Side-chain changes in a nanobody designed against a bacterial PIN domain-containing protein

Target sequence: MKSVYLIDSVILIDHLNGIKEATDWLLKNSERSVISVISRAEILAGIDQIDLKSTRLFLNTFQCYSIDEKIADKAAELRKKFRWKLPDAFQAAFAELNKISLVTRNTKDFRPEKHAFVFIPYTL

Starting nanobody, numbered sequentially along the chain: QVQLQESGGGLVQAGGSLRLSCAASGNTDSIVLMGWYRQAPGKEREFVAGILIFVITYADSVKGRFTISRDNAKNTVYLQMNSLKPEDTAVYYCAALSAETRRRYWGQGTQVTVSS

Co-folded model of the target and the binder:
Amino acid sequence: MKSVYLIDSVILIDHLNGIKEATDWLLKNSERSVISVISRAEILAGIDQIDLKSTRLFLNTFQCYSIDEKIADKAAELRKKFRWKLPDAFQAAFAELNKISLVTRNTKDFRPEKHAFVFIPYTL
Amino acid sequence: QVQLQESGGGLVQAGGSLRLSCAASGNTDSIVLMGWYRQAPGKEREFVAGILIFVITYADSVKGRFTISRDNAKNTVYLQMNSLKPEDTAVYYCAALSAETRRRYWGQGTQVTVSS
């Protein structure tokens, strides 16, 4: 099955914090979803040591996109054009170059009426 | 690579209780989800309850009546079903998701029948 979703860090954080909407979304959609090394790093950096092993196992259930020069060049272009922070620019670059949706709650930077790749899975 | 064996199903009167068990064997160290789904005649399989990493979640229809728990030493997950209703009648399937294979594994199912 082809992946159609790139999961942004905020959705994973919501799940780990026990937000039901995030857990429900992940249970339904995880087989069609990937993450990136950006989200992997952000999640692992923010988790307590006692939860590190189980969180790493959780992240391992997703295919994880790596940064290469093509992604880096696209992220630079998007950051320059939209003035997104570099991590957000990388997430957008992954979504655009792989022709998949970025699943996020970050509507401050990622407004679906302006950017076709944005998907908002739930409102809290 | 992961094998699941359910037990504990049966016939019970409405308002009664049952406890389902699911023992996992094989390569169990990489299991990130263990939980329960159910399928009533003529309906699609639906999620009931699960432990995804350290987060427990329930379908709305069973919240407050069903409790999921896990015994890590036995690689076994339990579903305590209280206040059972005829609508809970279904085949209940244990499921496990492996981080190693990235595959979901299913048990053979156990029938739960709730009579009025």

All structures and effects on binding are estimates from structure prediction, and none was measured.

The first variant, L33K+L97F, gave a predicted loss relative to the starting design. Binder L33 in CDR1 had rested against target L27, and binder L97 in CDR3 against target T61. The variant could not be placed reliably on the target. A charge beside a leucine or a bulky ring beside a threonine could each have been responsible.

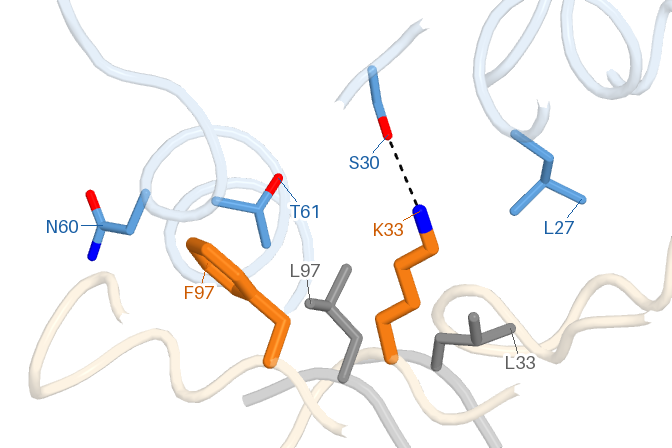
L33K+L97F near target L27, S30, N60 and T61, with old side chains in gray, new ones in orange and target residues in blue. Dashes in these pictures mark polar contacts in a single prediction; the description keeps to bonds found in a majority of the models.

Computed binding went down with R102Y, in CDR3. The arginine had hydrogen-bonded to the backbone of target N60 and lain against target T61, whereas the tyrosine variant had no well-defined binding mode. A rigid ring probably could not reproduce the reach of arginine toward a backbone carbonyl.

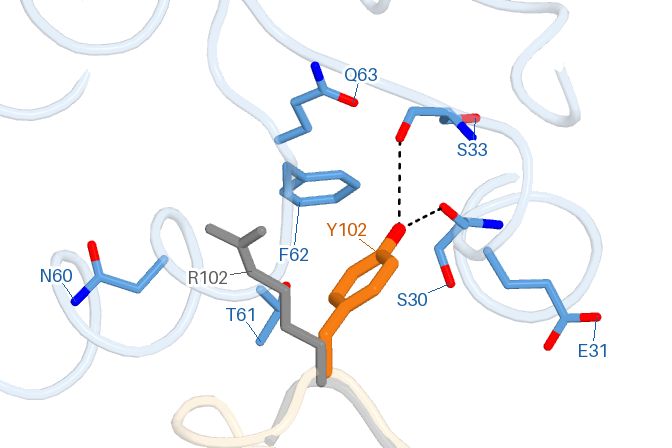
R102Y with target N60, T61, F62 and Q63.

R104K, also in CDR3, was predicted to be beneficial and became the best design so far. The arginine had only grazed target L27 and S30, and the lysine made similarly marginal contact with target L27 and E31. A positive charge near the glutamate may have helped, but such light contacts did not clearly explain the gain.

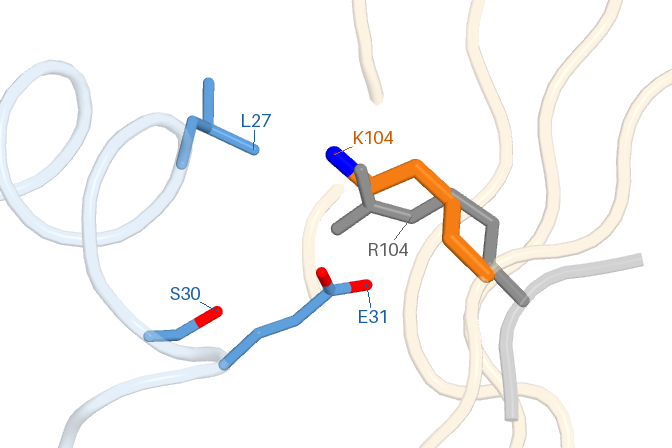
R104K beside target L27, S30 and E31.

Adding I53V+T57H in CDR2 was expected to enhance affinity, and both changes were carried forward. Valine kept the contacts of isoleucine with target S54 and F58. Binder T57 had met only target T23, while histidine also reached target K20 and hydrogen-bonded to target D24. Binder L52 gained a backbone hydrogen bond to target H15 as well. The new contacts made histidine a plausible contributor, although neither change was tested alone.

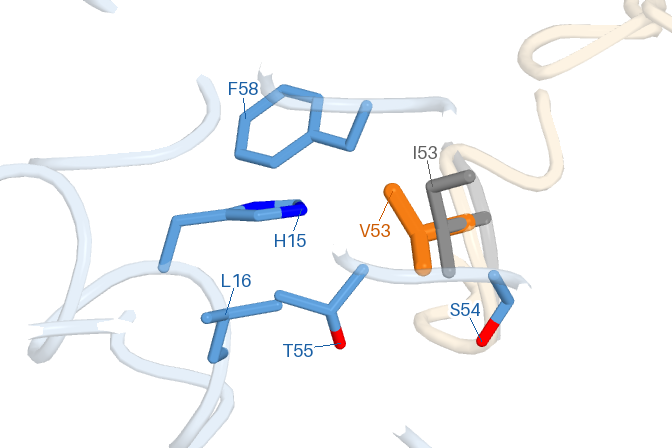
I53V among target H15, L16, S54 and F58.

V53M produced a large predicted loss against this new best design. Valine had fitted against target S54 and F58, and with methionine no dependable complex emerged. The site may have favored a compact, branched side chain over a long, flexible one, even though both were hydrophobic.

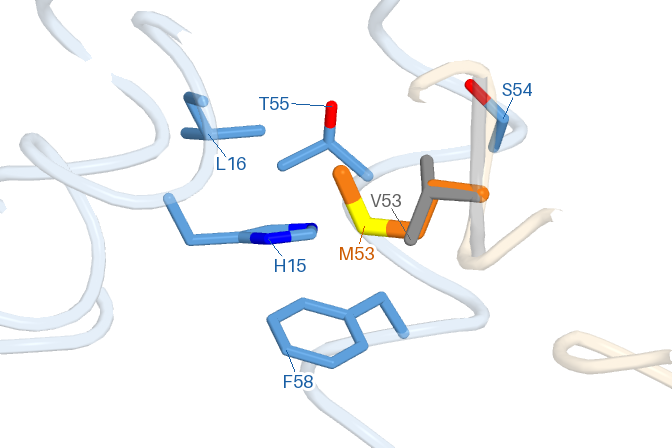
V53M with target H15, L16, S54 and F58.

With V55R+A99G, computed binding fell sharply. Binder V55 in CDR2 had contacted target H15 and L16, and binder A99 in CDR3 had touched target L57. The position of the variant was uncertain. Arginine put a long, charged group in place of a small hydrophobic one, and glycine removed a methyl group while probably loosening the loop. Either might have been costly.

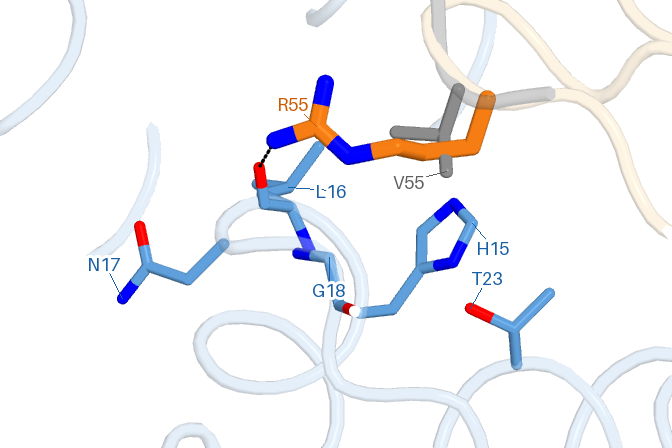
V55R near target H15, L16, G18 and T23.

R102L was predicted to be strongly deleterious. In the best design so far, the arginine hydrogen-bonded to the backbone of target N60 and F62. Leucine kept the contact with target T61 but could form neither bond. Binder V32 also lost touch with target T61, and binder L33 with target L27. This suggested that the polar tip of arginine helped to seat the surrounding interface.

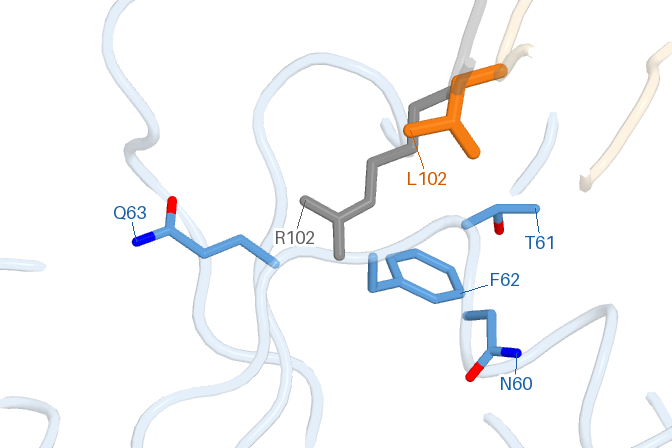
R102L beside target N60, T61, F62 and Q63.

A large predicted loss followed L33Q+L52F. Glutamine gave up the contact of binder L33 with target L27 and merely brushed target F58. In CDR2, phenylalanine stayed against target H15 and reached target T23 and L27, but lacked the contact with target F58 and the backbone hydrogen bond to target H15 that leucine had made. Those lost interactions may have outweighed the new ones, though the cost could not be assigned to either change.

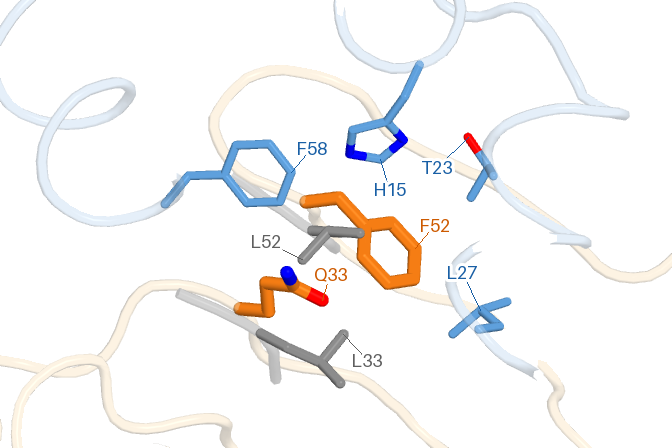
L33Q+L52F with target H15, T23, L27 and F58.

D29V+F54I was expected to reduce affinity greatly. Binder D29 in CDR1 had been only just within reach of target L57, while binder F54 in CDR2 had lain against target L16 and D51. No convincing arrangement was found for the variant. Removal of the aromatic ring seemed the likelier cause, given its closer involvement with the target, but the two changes were not separated.

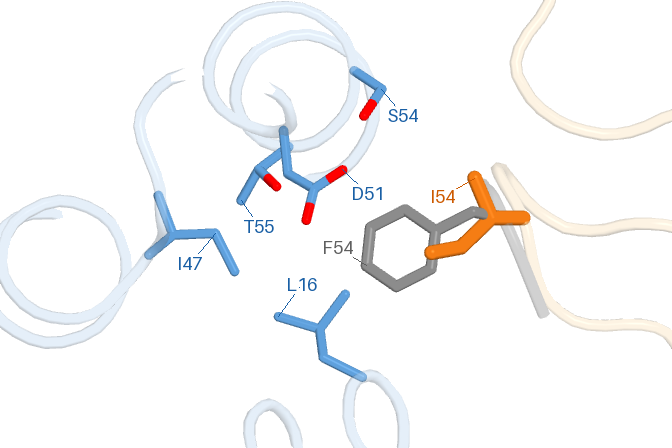
F54I among target L16, I47, D51 and S54.

Computed binding dropped steeply with F54L+R102E, and the model did not settle on a complex. Leucine replaced the ring that had covered target L16 and D51 with a smaller surface. Glutamate replaced the arginine that had bonded to the backbone of target N60 and F62, and a carboxylate cannot donate hydrogen bonds to carbonyl oxygens. Both changes plausibly contributed.

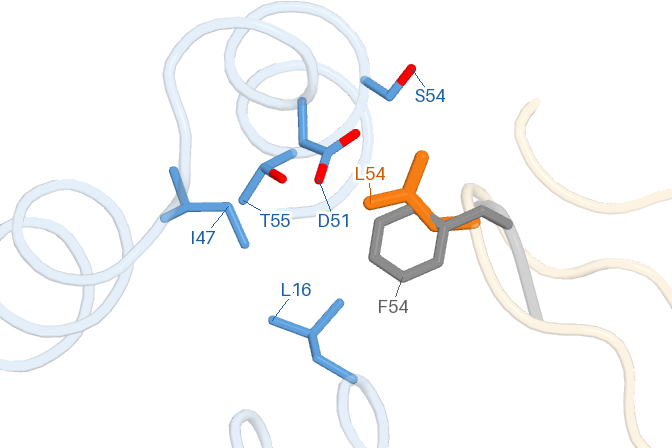
F54L with target L16, I47, D51 and S54.

K104Y led to a predicted loss. Tyrosine, like lysine, made only glancing contact with target E31, and binder L33 no longer met target L27. Removing the positive charge near the glutamate may have mattered, although the contacts gave little evidence either way. The lysine was retained.

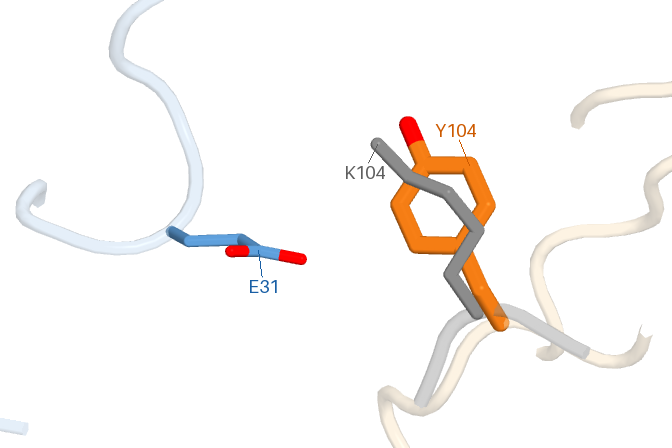
K104Y next to target E31.

The pair V55H+H57Y was predicted to be highly deleterious. Binder V55 had sat against target H15 and L16, while binder H57 had contacted target K20 and T23 and hydrogen-bonded to target D24. The variant lacked a trustworthy placement. Both new side chains were larger and may have crowded CDR2, and tyrosine would have presented its hydrogen-bonding group farther out than histidine.

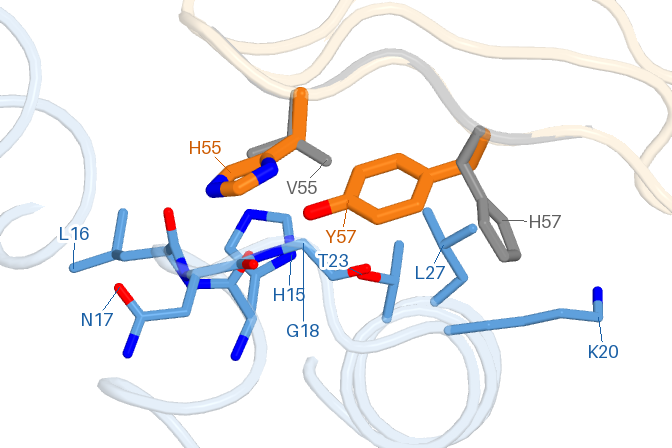
V55H+H57Y, laid onto the pose of the earlier design, with target H15, L16, G18, K20 and T23.

F54W brought a large predicted gain and became the best design so far. Tryptophan preserved the contacts of phenylalanine with target L16 and D51 and added a hydrogen bond to the backbone of target L16. Binder V53 now also reached target L16, and binder V55 reached target G18, although binder Y58 lost its backbone hydrogen bond to target K20. The indole probably suited this site because it combined a broad hydrophobic face with an NH donor, which phenylalanine, leucine and isoleucine side chains all lack.

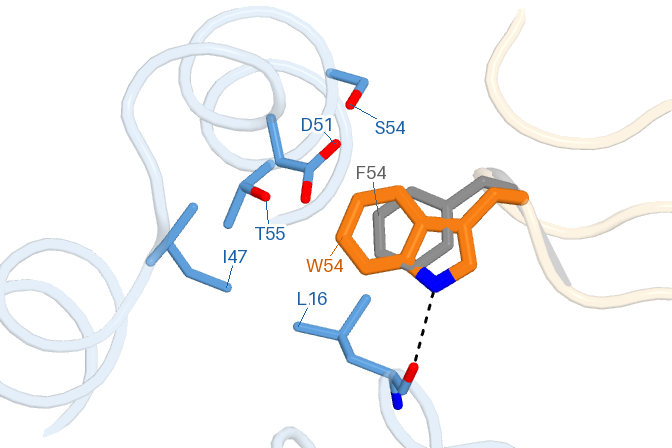
F54W among target L16, I47, D51 and S54.

On that background, V53T lowered computed binding. Threonine kept the contacts of valine with target L16 and F58 and formed a hydrogen bond to target H15. Contact with target S54 passed from this residue to binder W54, and binder V55 lost touch with target G18. Since threonine and valine are similar in shape, the new bond apparently did not repay the cost of placing a hydroxyl among hydrophobic neighbors.

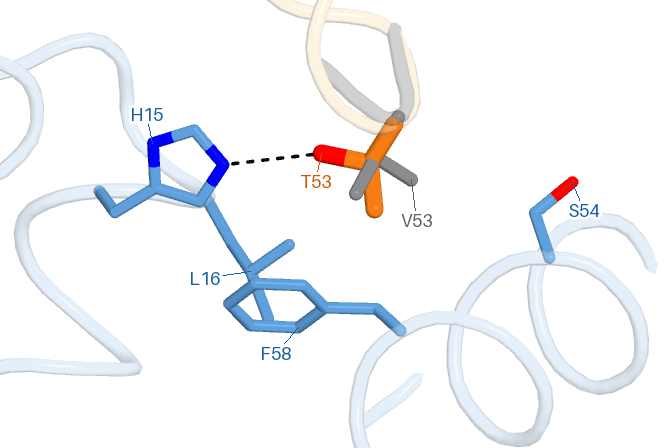
V53T with target H15, L16, S54 and F58.

L52P+V55L was expected to reduce affinity substantially. Binder L52 had contacted target H15 and F58 and made a backbone hydrogen bond to the histidine, while binder V55 had met target H15, L16 and G18. The variant could not be docked with any certainty. Proline restricts the backbone and has no amide hydrogen, so it may have distorted CDR2, and leucine may have been too long for the space that valine occupied.

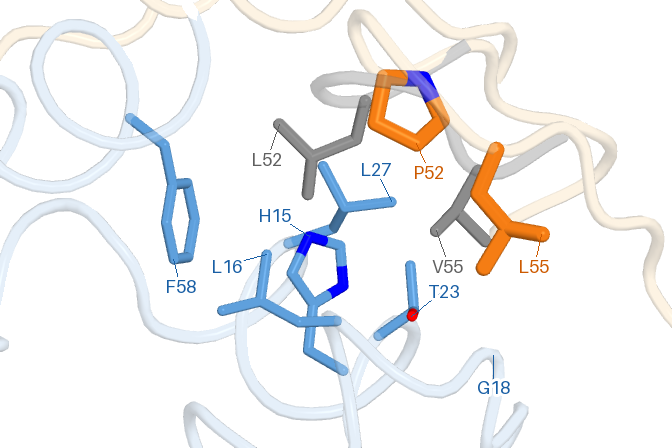
L52P+V55L near target H15, L16, G18, L27 and F58.

V55N+H57N gave a heavy predicted loss and left the binding mode unresolved. Asparagine put a polar amide where valine had lain against target H15, L16 and G18. The other asparagine replaced a histidine that by then spanned target K20, T23 and L27 and bonded to target D24, and it may have been too small to do the same. Which change mattered more was unclear.

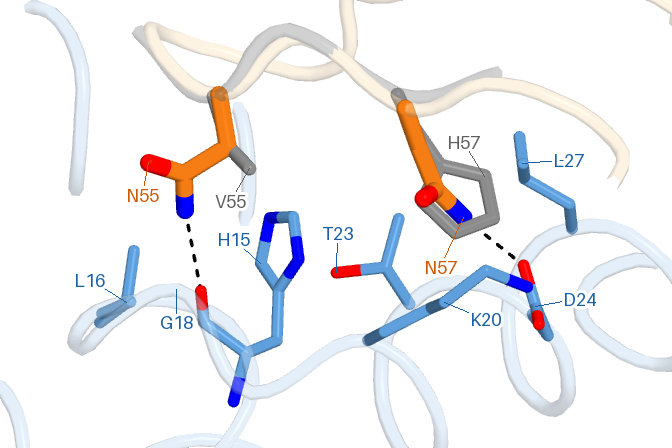
V55N+H57N with target H15, L16, K20, T23 and D24.

Computed binding went up with L52W, which was carried forward. Tryptophan kept the backbone hydrogen bond to target H15 and the contacts of leucine with target H15 and F58, and it extended to target T23, L26 and L27. Binder L33 and H57 both lost contact with target L27, which the indole now covered. The gain probably came from filling more of this hydrophobic surface without giving up the existing interactions, something the earlier phenylalanine variant, which also carried L33Q, had not achieved.

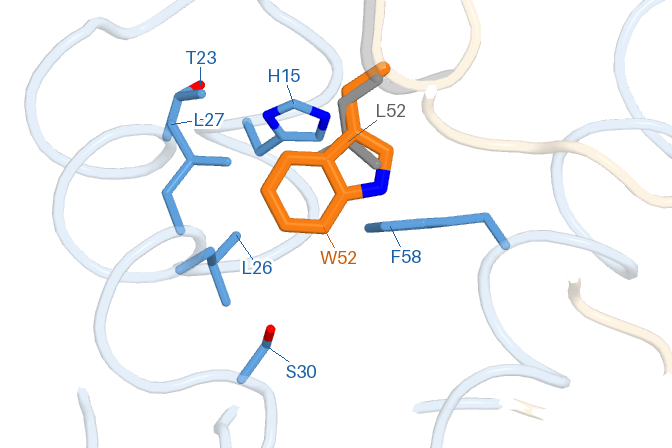
L52W among target H15, T23, L26, L27 and F58.

R102T was predicted to be severely deleterious. Threonine still touched target T61, but the hydrogen bond from arginine to the backbone of target N60 was gone. Its hydroxyl was presumably held too close to the binder backbone to bridge the gap. As with leucine, contact with target T61 did not appear sufficient.

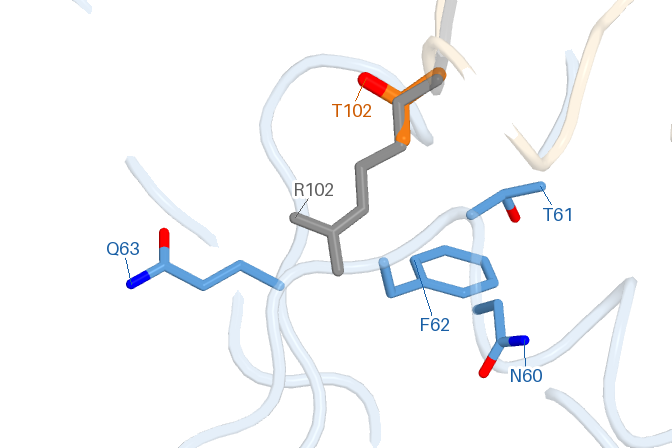
R102T beside target N60, T61, F62 and Q63.

For A99V, the predicted loss was large. Alanine had sat against target L57, and the valine variant yielded no reliable complex. There may have been room for a methyl group here but not for a branched side chain, so the alanine stayed.

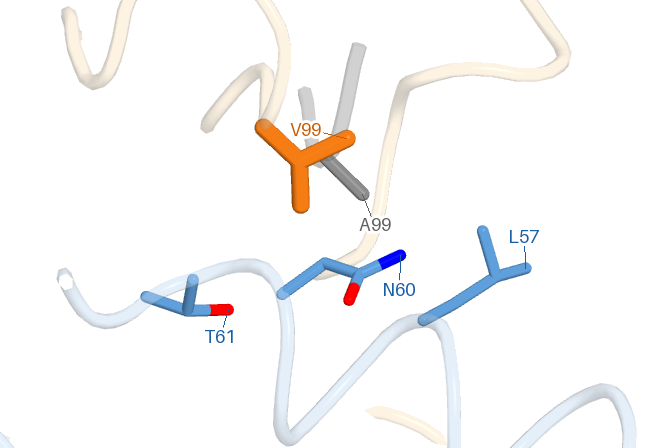
A99V near target L57, N60 and T61.

The best design overall carried L52W+I53V+F54W+T57H+R104K. It showed a large predicted gain over the starting design, and its interface was modelled with confidence.

Final nanobody sequence: QVQLQESGGGLVQAGGSLRLSCAASGNTDSIVLMGWYRQAPGKEREFVAGIWVWVIHYADSVKGRFTISRDNAKNTVYLQMNSLKPEDTAVYYCAALSAETRRKYWGQGTQVTVSS

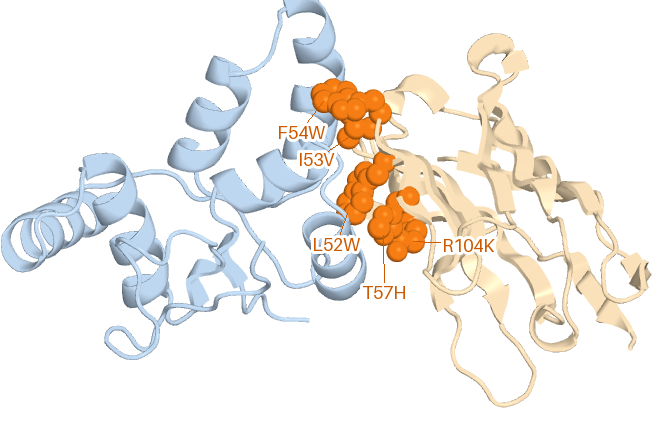
The whole final complex, with the target in pale blue, the binder in pale orange and the side chains that differ from the start as orange spheres.

Taken together, the predictions favored an interface centered on CDR2, with tryptophans at binder positions 52 and 54. The first covered target H15, T23, L26, L27 and F58, while the second lay against target L16 and D51 and hydrogen-bonded to the L16 backbone. Compact hydrophobic residues suited the positions beside them, with binder V53 against target L16, S54 and F58 and binder V55 against target H15 and L16. Binder H57 supplied a hydrogen bond to target D24, although its benefit was seen only together with I53V.

In CDR3, the predictions favored arginine at 102 to reach the backbone of target N60, a small alanine at 99 against target L57, and lysine at 104, which formed a salt bridge with target E31 in the final model. Binder V32 and L97 met target T61, and in the framework binder F47 met target L27 and binder D60 paired with target K20. None of those residues was changed alone.

The changes to avoid, on these predictions, were replacing R102, putting methionine or threonine at 53, branching at 99 and tyrosine at 104. Variants with an aliphatic residue at 54, proline at 52 or any tested replacement of V55 also had much lower computed binding, but each carried a second change, so those warnings were less certain.